# Mutations in a minibinder designed against TsaE

The target is the tRNA threonylcarbamoyladenosine biosynthesis protein TsaE from Eubacteriales.

Target sequence: MDNVIFRAVTRSSDETEAVGQSLAEIIASSPEYESDWIFVALYGGLGAGKTAFVRGLASVIAPGTSVTSPTYAIVNEYGGPKVTLVHFDFYRIESEDDLYSCGYDDYFRPGIVIAAEWCERIPYALPSRRFEVKITGMGDSQREIIVTAPAARRPS

Starting binder sequence: GEEEKREKREEFSPVMTRAFVRAQEEAEKLGDEDELLREYIDANGVAFIALIGAYARAVREGDDEAVEEIEEELVEALERLVRLVVRFREERR

Structure prediction before any mutation:
Amino acid sequence: MDNVIFRAVTRSSDETEAVGQSLAEIIASSPEYESDWIFVALYGGLGAGKTAFVRGLASVIAPGTSVTSPTYAIVNEYGGPKVTLVHFDFYRIESEDDLYSCGYDDYFRPGIVIAAEWCERIPYALPSRRFEVKITGMGDSQREIIVTAPAARRPS
Amino acid sequence: GEEEKREKREEFSPVMTRAFVRAQEEAEKLGDEDELLREYIDANGVAFIALIGAYARAVREGDDEAVEEIEEELVEALERLVRLVVRFREERR
Repeated sequence: MDNVIFRAVTRSSDETEAVGQSLAEIIASSPEYESDWIFVALYGGLGAGKTAFVRGLASVIAPGTSVTSPTYAIVNEYGGPKVTLVHFDFYRIESEDDLYSCGYDDYFRPGIVIAAEWCERIPYALPSRRFEVKITGMGDSQREIIVTAPAARRPS
Repeated sequence: GEEEKREKREEFSPVMTRAFVRAQEEAEKLGDEDELLREYIDANGVAFIALIGAYARAVREGDDEAVEEIEEELVEALERLVRLVVRFREERR
């Protein structure tokens, strides 16, 4: 119903990475790439595959980087040839003070793609213009992945 | 012209993704009771998404041969899914 652009069931972390790679190809072709910020909100439980998805994003946006979840550090930056991929993990965020102490607001500027894990922790601070990636476990190694794009811009 | 070709390519991917997602939704209604159909729909989702990514890259890189080839693959993948949905709907009723 919403602006769903991808719906798939993946059977391995490699397939989850591939879905992330495909989203990054779309992101790299968008008018906001380099000229504005782009936000990708990742949802899913522990071990659902969010970090594998971010690896897929990085394979296009910041190729050659080693992506690990920044659960302890809260944020990692991966520099790419055209933009920087900023990888947040909000699992340990307990307050607005925690969020803004890591410089969250400073990353909303041209040439930044934000990929944020555990966005359930900061509903009050998510931008309305965002991709949403929902990863749900289905048993075995299977994951359902649903990607929703932000609403298209409209002439007023 | 070149401008018309560019405009059609910019619209092709969103149209294909919406159509494919809709066909997946229809197939899901039919495939709850058929394990082989379910597995086919799921596998085609991953493959289709990979083609969409490859399409976006080919357009960005200006690889006209790849763009045309992937457009054909995307159309064929969508047509196969739609034909399957239609056939299974007719067989069940």

All structures and outcomes below are computational predictions, and none has been tested experimentally.

## Contacts with the target's N-terminal strand and helix

The first candidate carries Thr17 to Gln and Asp42 to Leu, and its computed binding is far weaker than that of the starting design. Originally, Thr17 in the binder's first helix rests against target Ile5, and Asp42 in its second helix against target Val9. The candidate has no reliably predicted binding arrangement, so the damage cannot be traced to particular contacts or to either mutation.

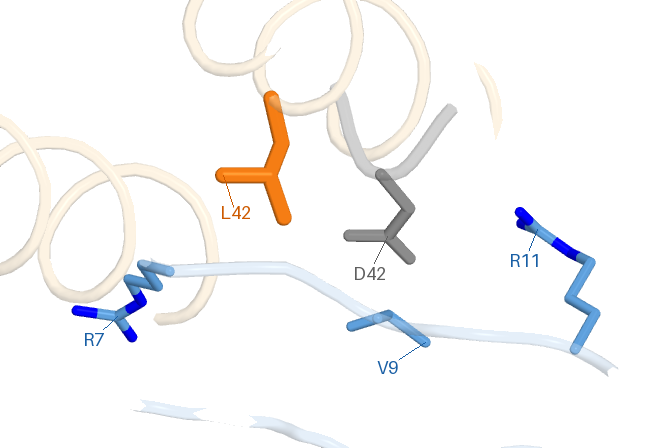
Asp42 to Leu, overlaid on the earlier design's pose near target Arg7, Val9 and Arg11, with the old side chain in gray, the new one in orange and target residues in blue. In every panel, a dashed line is a polar contact in that particular model; the text follows the consensus of the predictions, so the two can differ.

Changing Val46 to Leu, in the second helix, gives a tighter predicted hold on the target. Valine touches target Thr10 and Glu15, whereas leucine keeps only Glu15. The gains appear nearby: binder Asp42 now lies against target Arg11 and forms a salt bridge with it, and binder Ile49 reaches target Ala8. The longer side chain may let the helix settle more favorably along the target strand. This candidate becomes the incumbent.

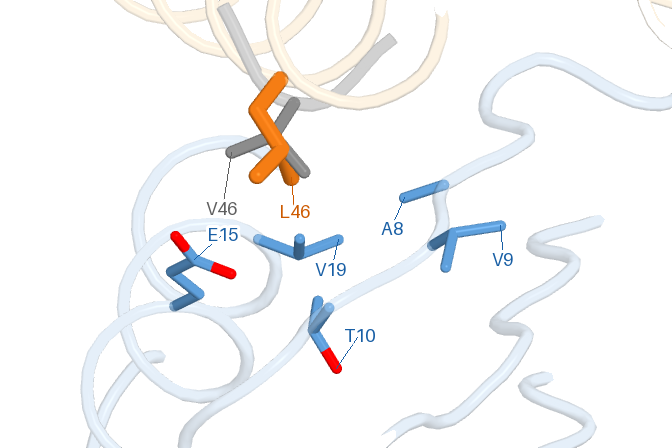
Val46 to Leu, with target Ala8, Val9, Thr10, Glu15 and Val19.

With Asp42 to Tyr, the modelled hold on the target loosens. Tyrosine still meets target Val9 but gives up both the packing and the salt bridge with Arg11, which pairs with binder Glu39 instead. A bulky ring seems to suit this site less well than a short polar group, and the incumbent retains aspartate.

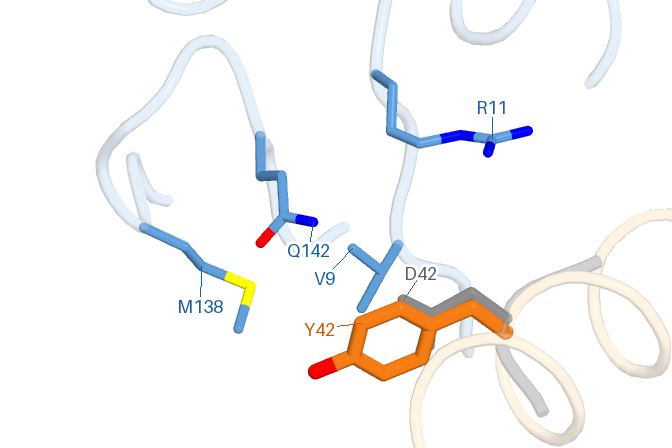
Asp42 to Tyr, with target Val9, Arg11, Met138 and Gln142.

Introducing Asp42 to Asn keeps predicted affinity about the same. The amide also loses target Arg11, but it stays against Val9 and hydrogen bonds to that residue's backbone. Elsewhere, binder Val21 gains contact with target Ile5 and binder Glu25 forms a salt bridge with target Arg7, while the Leu46 contact with target Glu15 and the Ile49 contact with target Ala8 disappear. These exchanges may balance, suggesting that a negative charge at position 42 is dispensable. The incumbent stands.

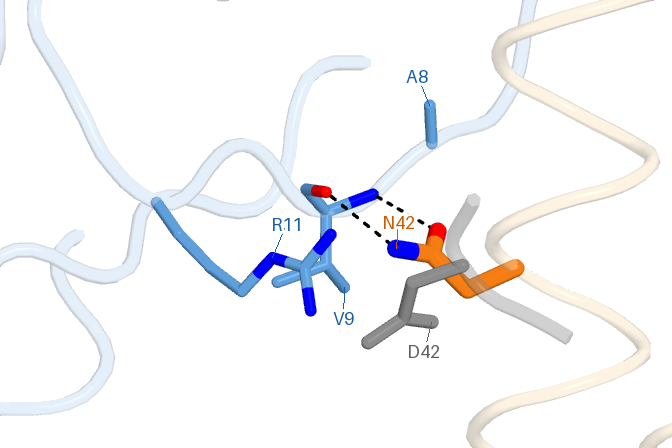
Asp42 to Asn, with target Ala8, Val9 and Arg11.

## The far end of the second helix and the adjoining third helix

The pair Glu35 to Ser and Arg60 to Lys weakens predicted affinity and is not kept. Position 35 has no persistent target contact with either residue. Arg60 forms a salt bridge with target Glu25, hydrogen bonds to the Glu25 backbone and to Ser29, and lies against Ala28. Lysine touches Ala28 and Ser29 and bonds to the Ala28 backbone, but loses Glu25. Arginine's broad guanidinium group can serve several partners at once, which plausibly accounts for the difference, although neither mutation is tested alone.

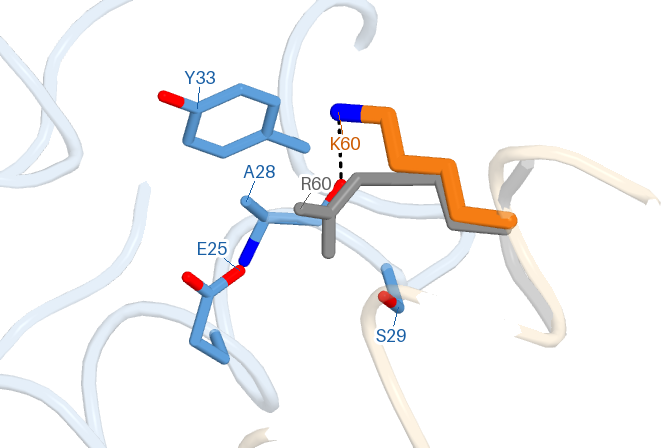
Arg60 to Lys, with target Glu25, Ala28, Ser29 and Tyr33.

With Ala56 to Leu and Arg89 to Lys, the candidate is predicted to bind less well than the incumbent. Position 89, in the third helix, has no lasting contact before or after. Leu56 preserves alanine's contacts with target Glu25 and Ile26 but lacks its backbone hydrogen bond to Ser29. Leucine may therefore add bulk without gaining a partner, though the second mutation could also contribute. Both are dropped.

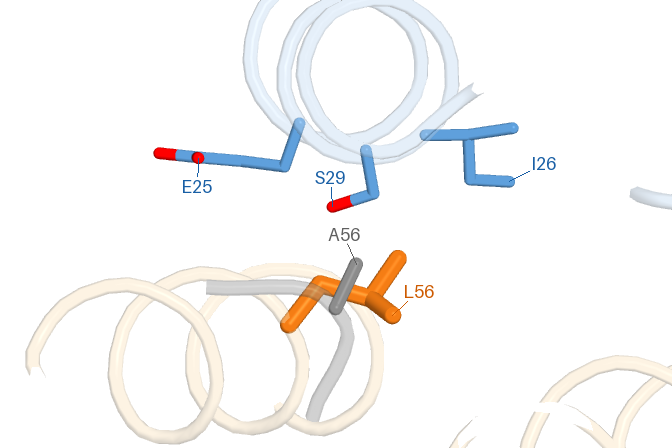
Ala56 to Leu, with target Glu25, Ile26 and Ser29.

Computed binding for Ala66 to Arg is essentially unaltered. Neither side chain at this third-helix position engages the target consistently, so the added charge apparently finds no partner there. Alanine remains.

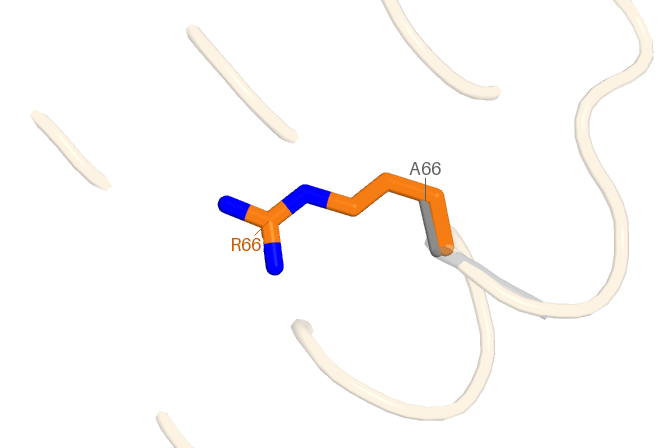
Ala66 to Arg, with no target residue near enough to be drawn.

## Along the binding face of the second helix

Changing Asp42 to Tyr and Ile49 to Gln makes the predicted hold far looser, leaving no dependable model of the complex. In the incumbent, Asp42 engages target Val9 and Arg11. Ile49 sits among target Phe6, Ala8 and Val19, with a backbone hydrogen bond to Ser22. Tyr42 alone is already unfavorable, but less severely, which suggests that a polar amide in this hydrophobic cluster adds to the harm. The candidate is discarded.

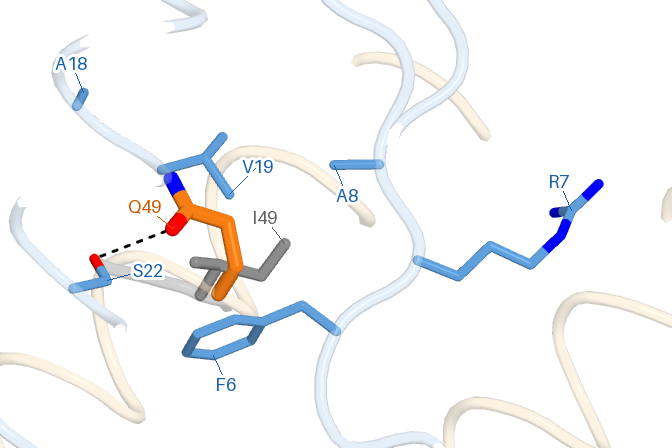
Ile49 to Gln, with target Phe6, Arg7, Ala8, Ala18, Val19 and Ser22.

With Ile52 to Val and Arg57 to Glu, the modelled hold loosens drastically, and the binder's placement becomes uncertain. The incumbent's Ile52 fits against target Phe6 and Ile26, while Arg57 lies along target Glu25 and forms a salt bridge with it. Valine would offer less hydrophobic surface, and glutamate would turn attraction into repulsion. Either could be responsible, and neither is retained.

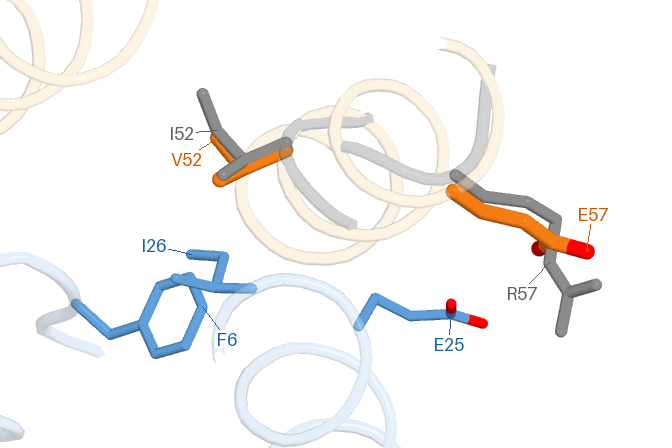
Ile52 to Val and Arg57 to Glu, with target Phe6, Glu25 and Ile26.

Introducing Arg38 to Phe lowers predicted affinity. Arginine only grazes target Arg11 and Met138, and phenylalanine merely brushes Val9, while binder Leu46 gains contact with target Ala8. These small shifts do not explain the decline. Arg38 stays.

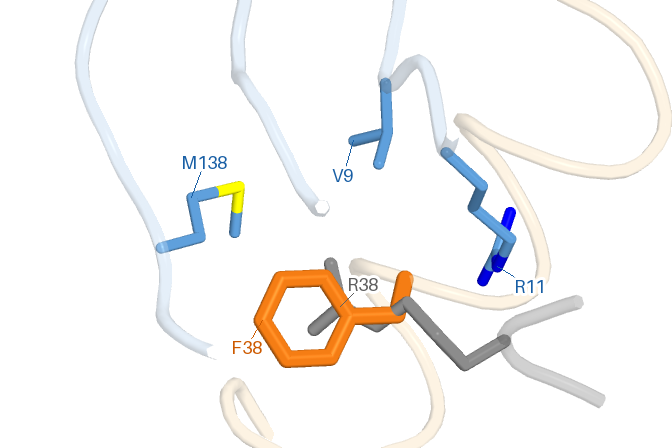
Arg38 to Phe, with target Val9, Arg11 and Met138.

Leu46 to Phe greatly weakens predicted affinity. The ring extends leucine's contact with target Glu15 to Thr10, Ala18 and Val19, yet binder Asp42 loses its packing and salt bridge with target Arg11. Since Asn42 forgoes the same interactions at no clear cost, that loss is unlikely to be the whole cause. Phenylalanine may be too large for the helix to seat properly, despite touching more of the target. Leucine is kept.

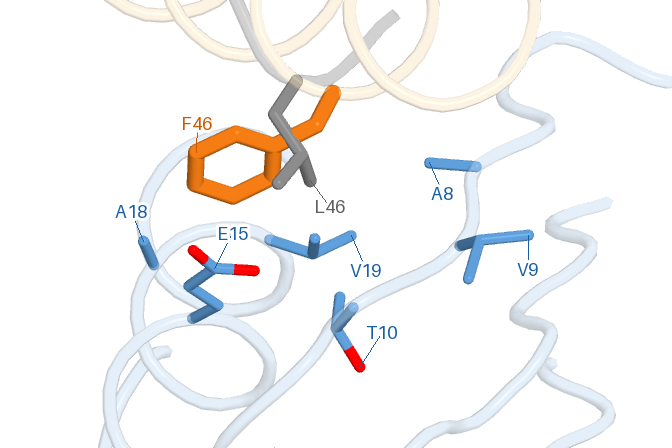
Leu46 to Phe, with target Ala8, Val9, Thr10, Glu15, Ala18 and Val19.

## The edges of the interface and the binder's C-terminus

With Glu35 to Gln and Ala56 to Tyr, the candidate is expected to bind about as well as the incumbent. Position 35 again makes no stable contact. Tyr56 maintains the contacts with target Glu25 and Ile26 and packs against Ser29, replacing alanine's backbone hydrogen bond. This packing, absent with Leu56, may compensate for the lost bond. The incumbent is unchanged.

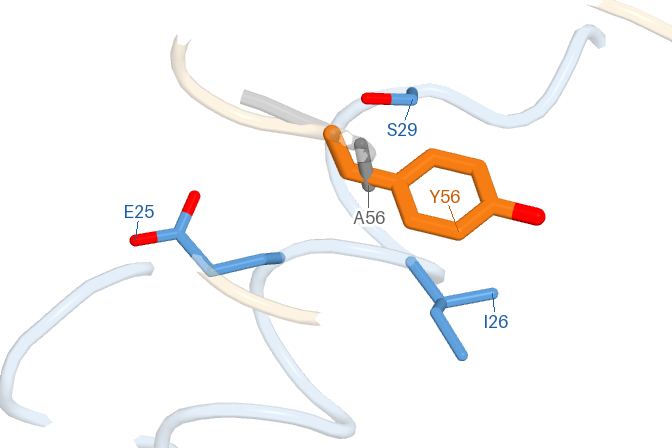
Ala56 to Tyr, with target Glu25, Ile26 and Ser29.

Computed binding for Thr17 to Ile together with Ala56 to Tyr is tighter. Like threonine, Ile17 rests on target Ile5, but an ethyl group in place of the hydroxyl should better match that nonpolar partner. Tyr56 again covers target Glu25, Ile26 and Ser29, without alanine's backbone bond. The neutral result of the preceding candidate points toward Ile17 as a contributor, but the partner mutations differ and the gain can be credited only to the pair. Both enter the new incumbent.

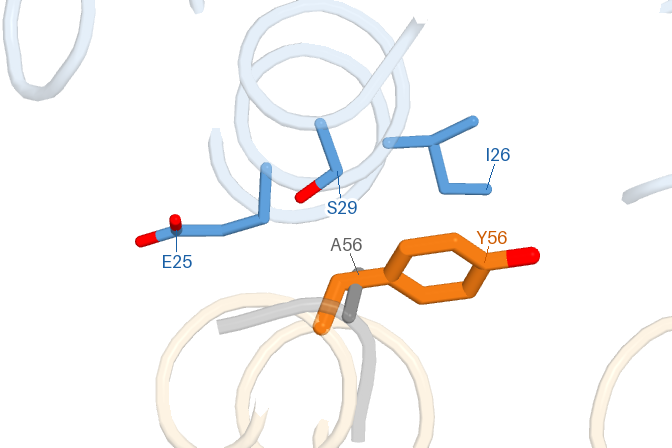
Ala56 to Tyr in the candidate carrying Ile17, with target Glu25, Ile26 and Ser29.

Changing Ile17 to Leu and binder Glu25 to Arg makes the predicted hold looser. Leucine keeps target Ile5 and adds Phe6. Binder Glu25 makes only marginal contact with target Arg7, and its replacement has no consistent partner. Binder Glu28 now packs against target Arg7 and no longer sits close to the like-charged target Glu144. These apparently helpful changes do not account for the outcome. A positive charge near Arg7, or leucine's different branching, could be the cause. Neither mutation is carried forward.

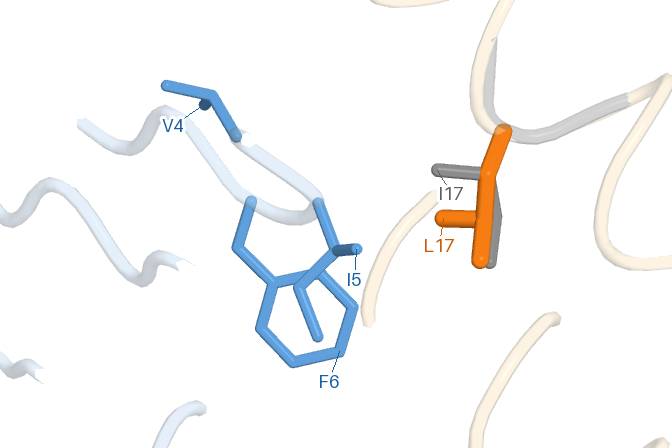
Ile17 to Leu, with target Val4, Ile5 and Phe6.

With Arg93 to Asn, the modelled hold is about the same. This C-terminal loop residue makes no sustained target contact in either form, consistent with the lack of effect. The incumbent keeps arginine.

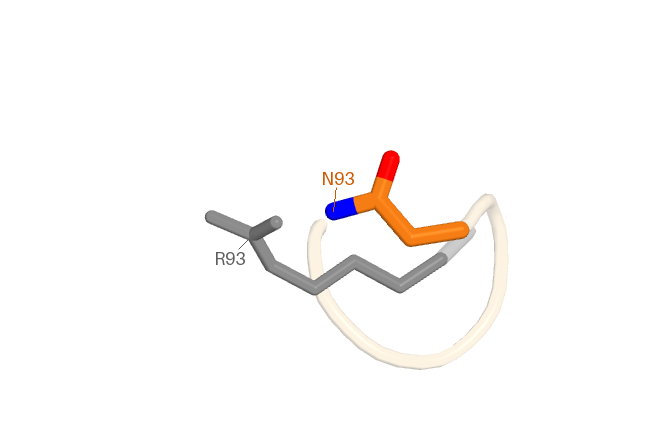
Arg93 to Asn, with no target residue within drawing range.

## What the predictions favor against TsaE

The best design combines Thr17 to Ile, Val46 to Leu and Ala56 to Tyr. It is predicted to bind far better than the starting design, and its interface is modelled with confidence.

Final binder sequence: GEEEKREKREEFSPVMIRAFVRAQEEAEKLGDEDELLREYIDANGLAFIALIGAYYRAVREGDDEAVEEIEEELVEALERLVRLVVRFREERR

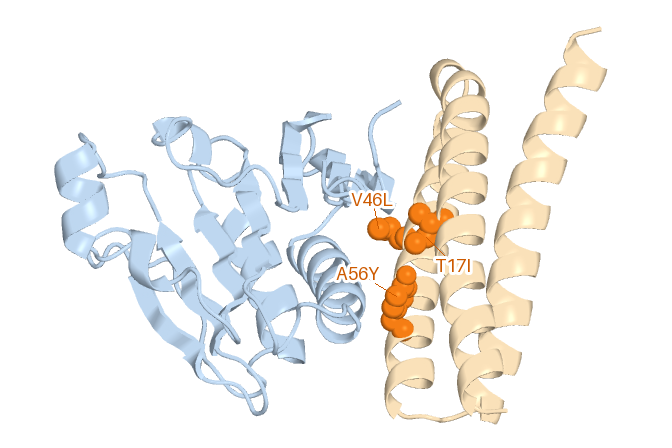
The final complex, with the target in pale blue, the binder in pale orange and side chains that differ from the start as orange spheres.

The predictions favor a hydrophobic center on the binder's second helix. Ile49 lies against target Phe6, Ala8 and Val19, and Ile52 against target Phe6 and Ile26. Position 46, beside target Glu15, prefers leucine to the smaller valine and especially to the larger phenylalanine. Toward the edges, the favored pairing is Ile17 on target Ile5 with Tyr56 across target Glu25, Ile26 and Ser29.

Polar contacts surround this center. Position 42 suits a short polar residue, aspartate or asparagine, near target Val9 and Arg11. Arg57 and Arg60 complement target Glu25 and appear worth preserving. In the final model, binder Arg38 hydrogen bonds to target Gln142, despite lying near the like-charged Arg11. From the first helix, Val21 contacts target Val4, and Gln24 and Glu28 engage target Arg7, although these binder positions are never varied.

The predictions disfavor aromatic residues at binder positions 38, 42 and 46. On the less direct evidence of paired mutations, they also argue against a polar residue at 49, a smaller one at 52, an acid at 57 and lysine at 60. Substitutions away from the interface, at 66 and 93, bring no predicted benefit, and touching more target residues does not by itself improve predicted binding.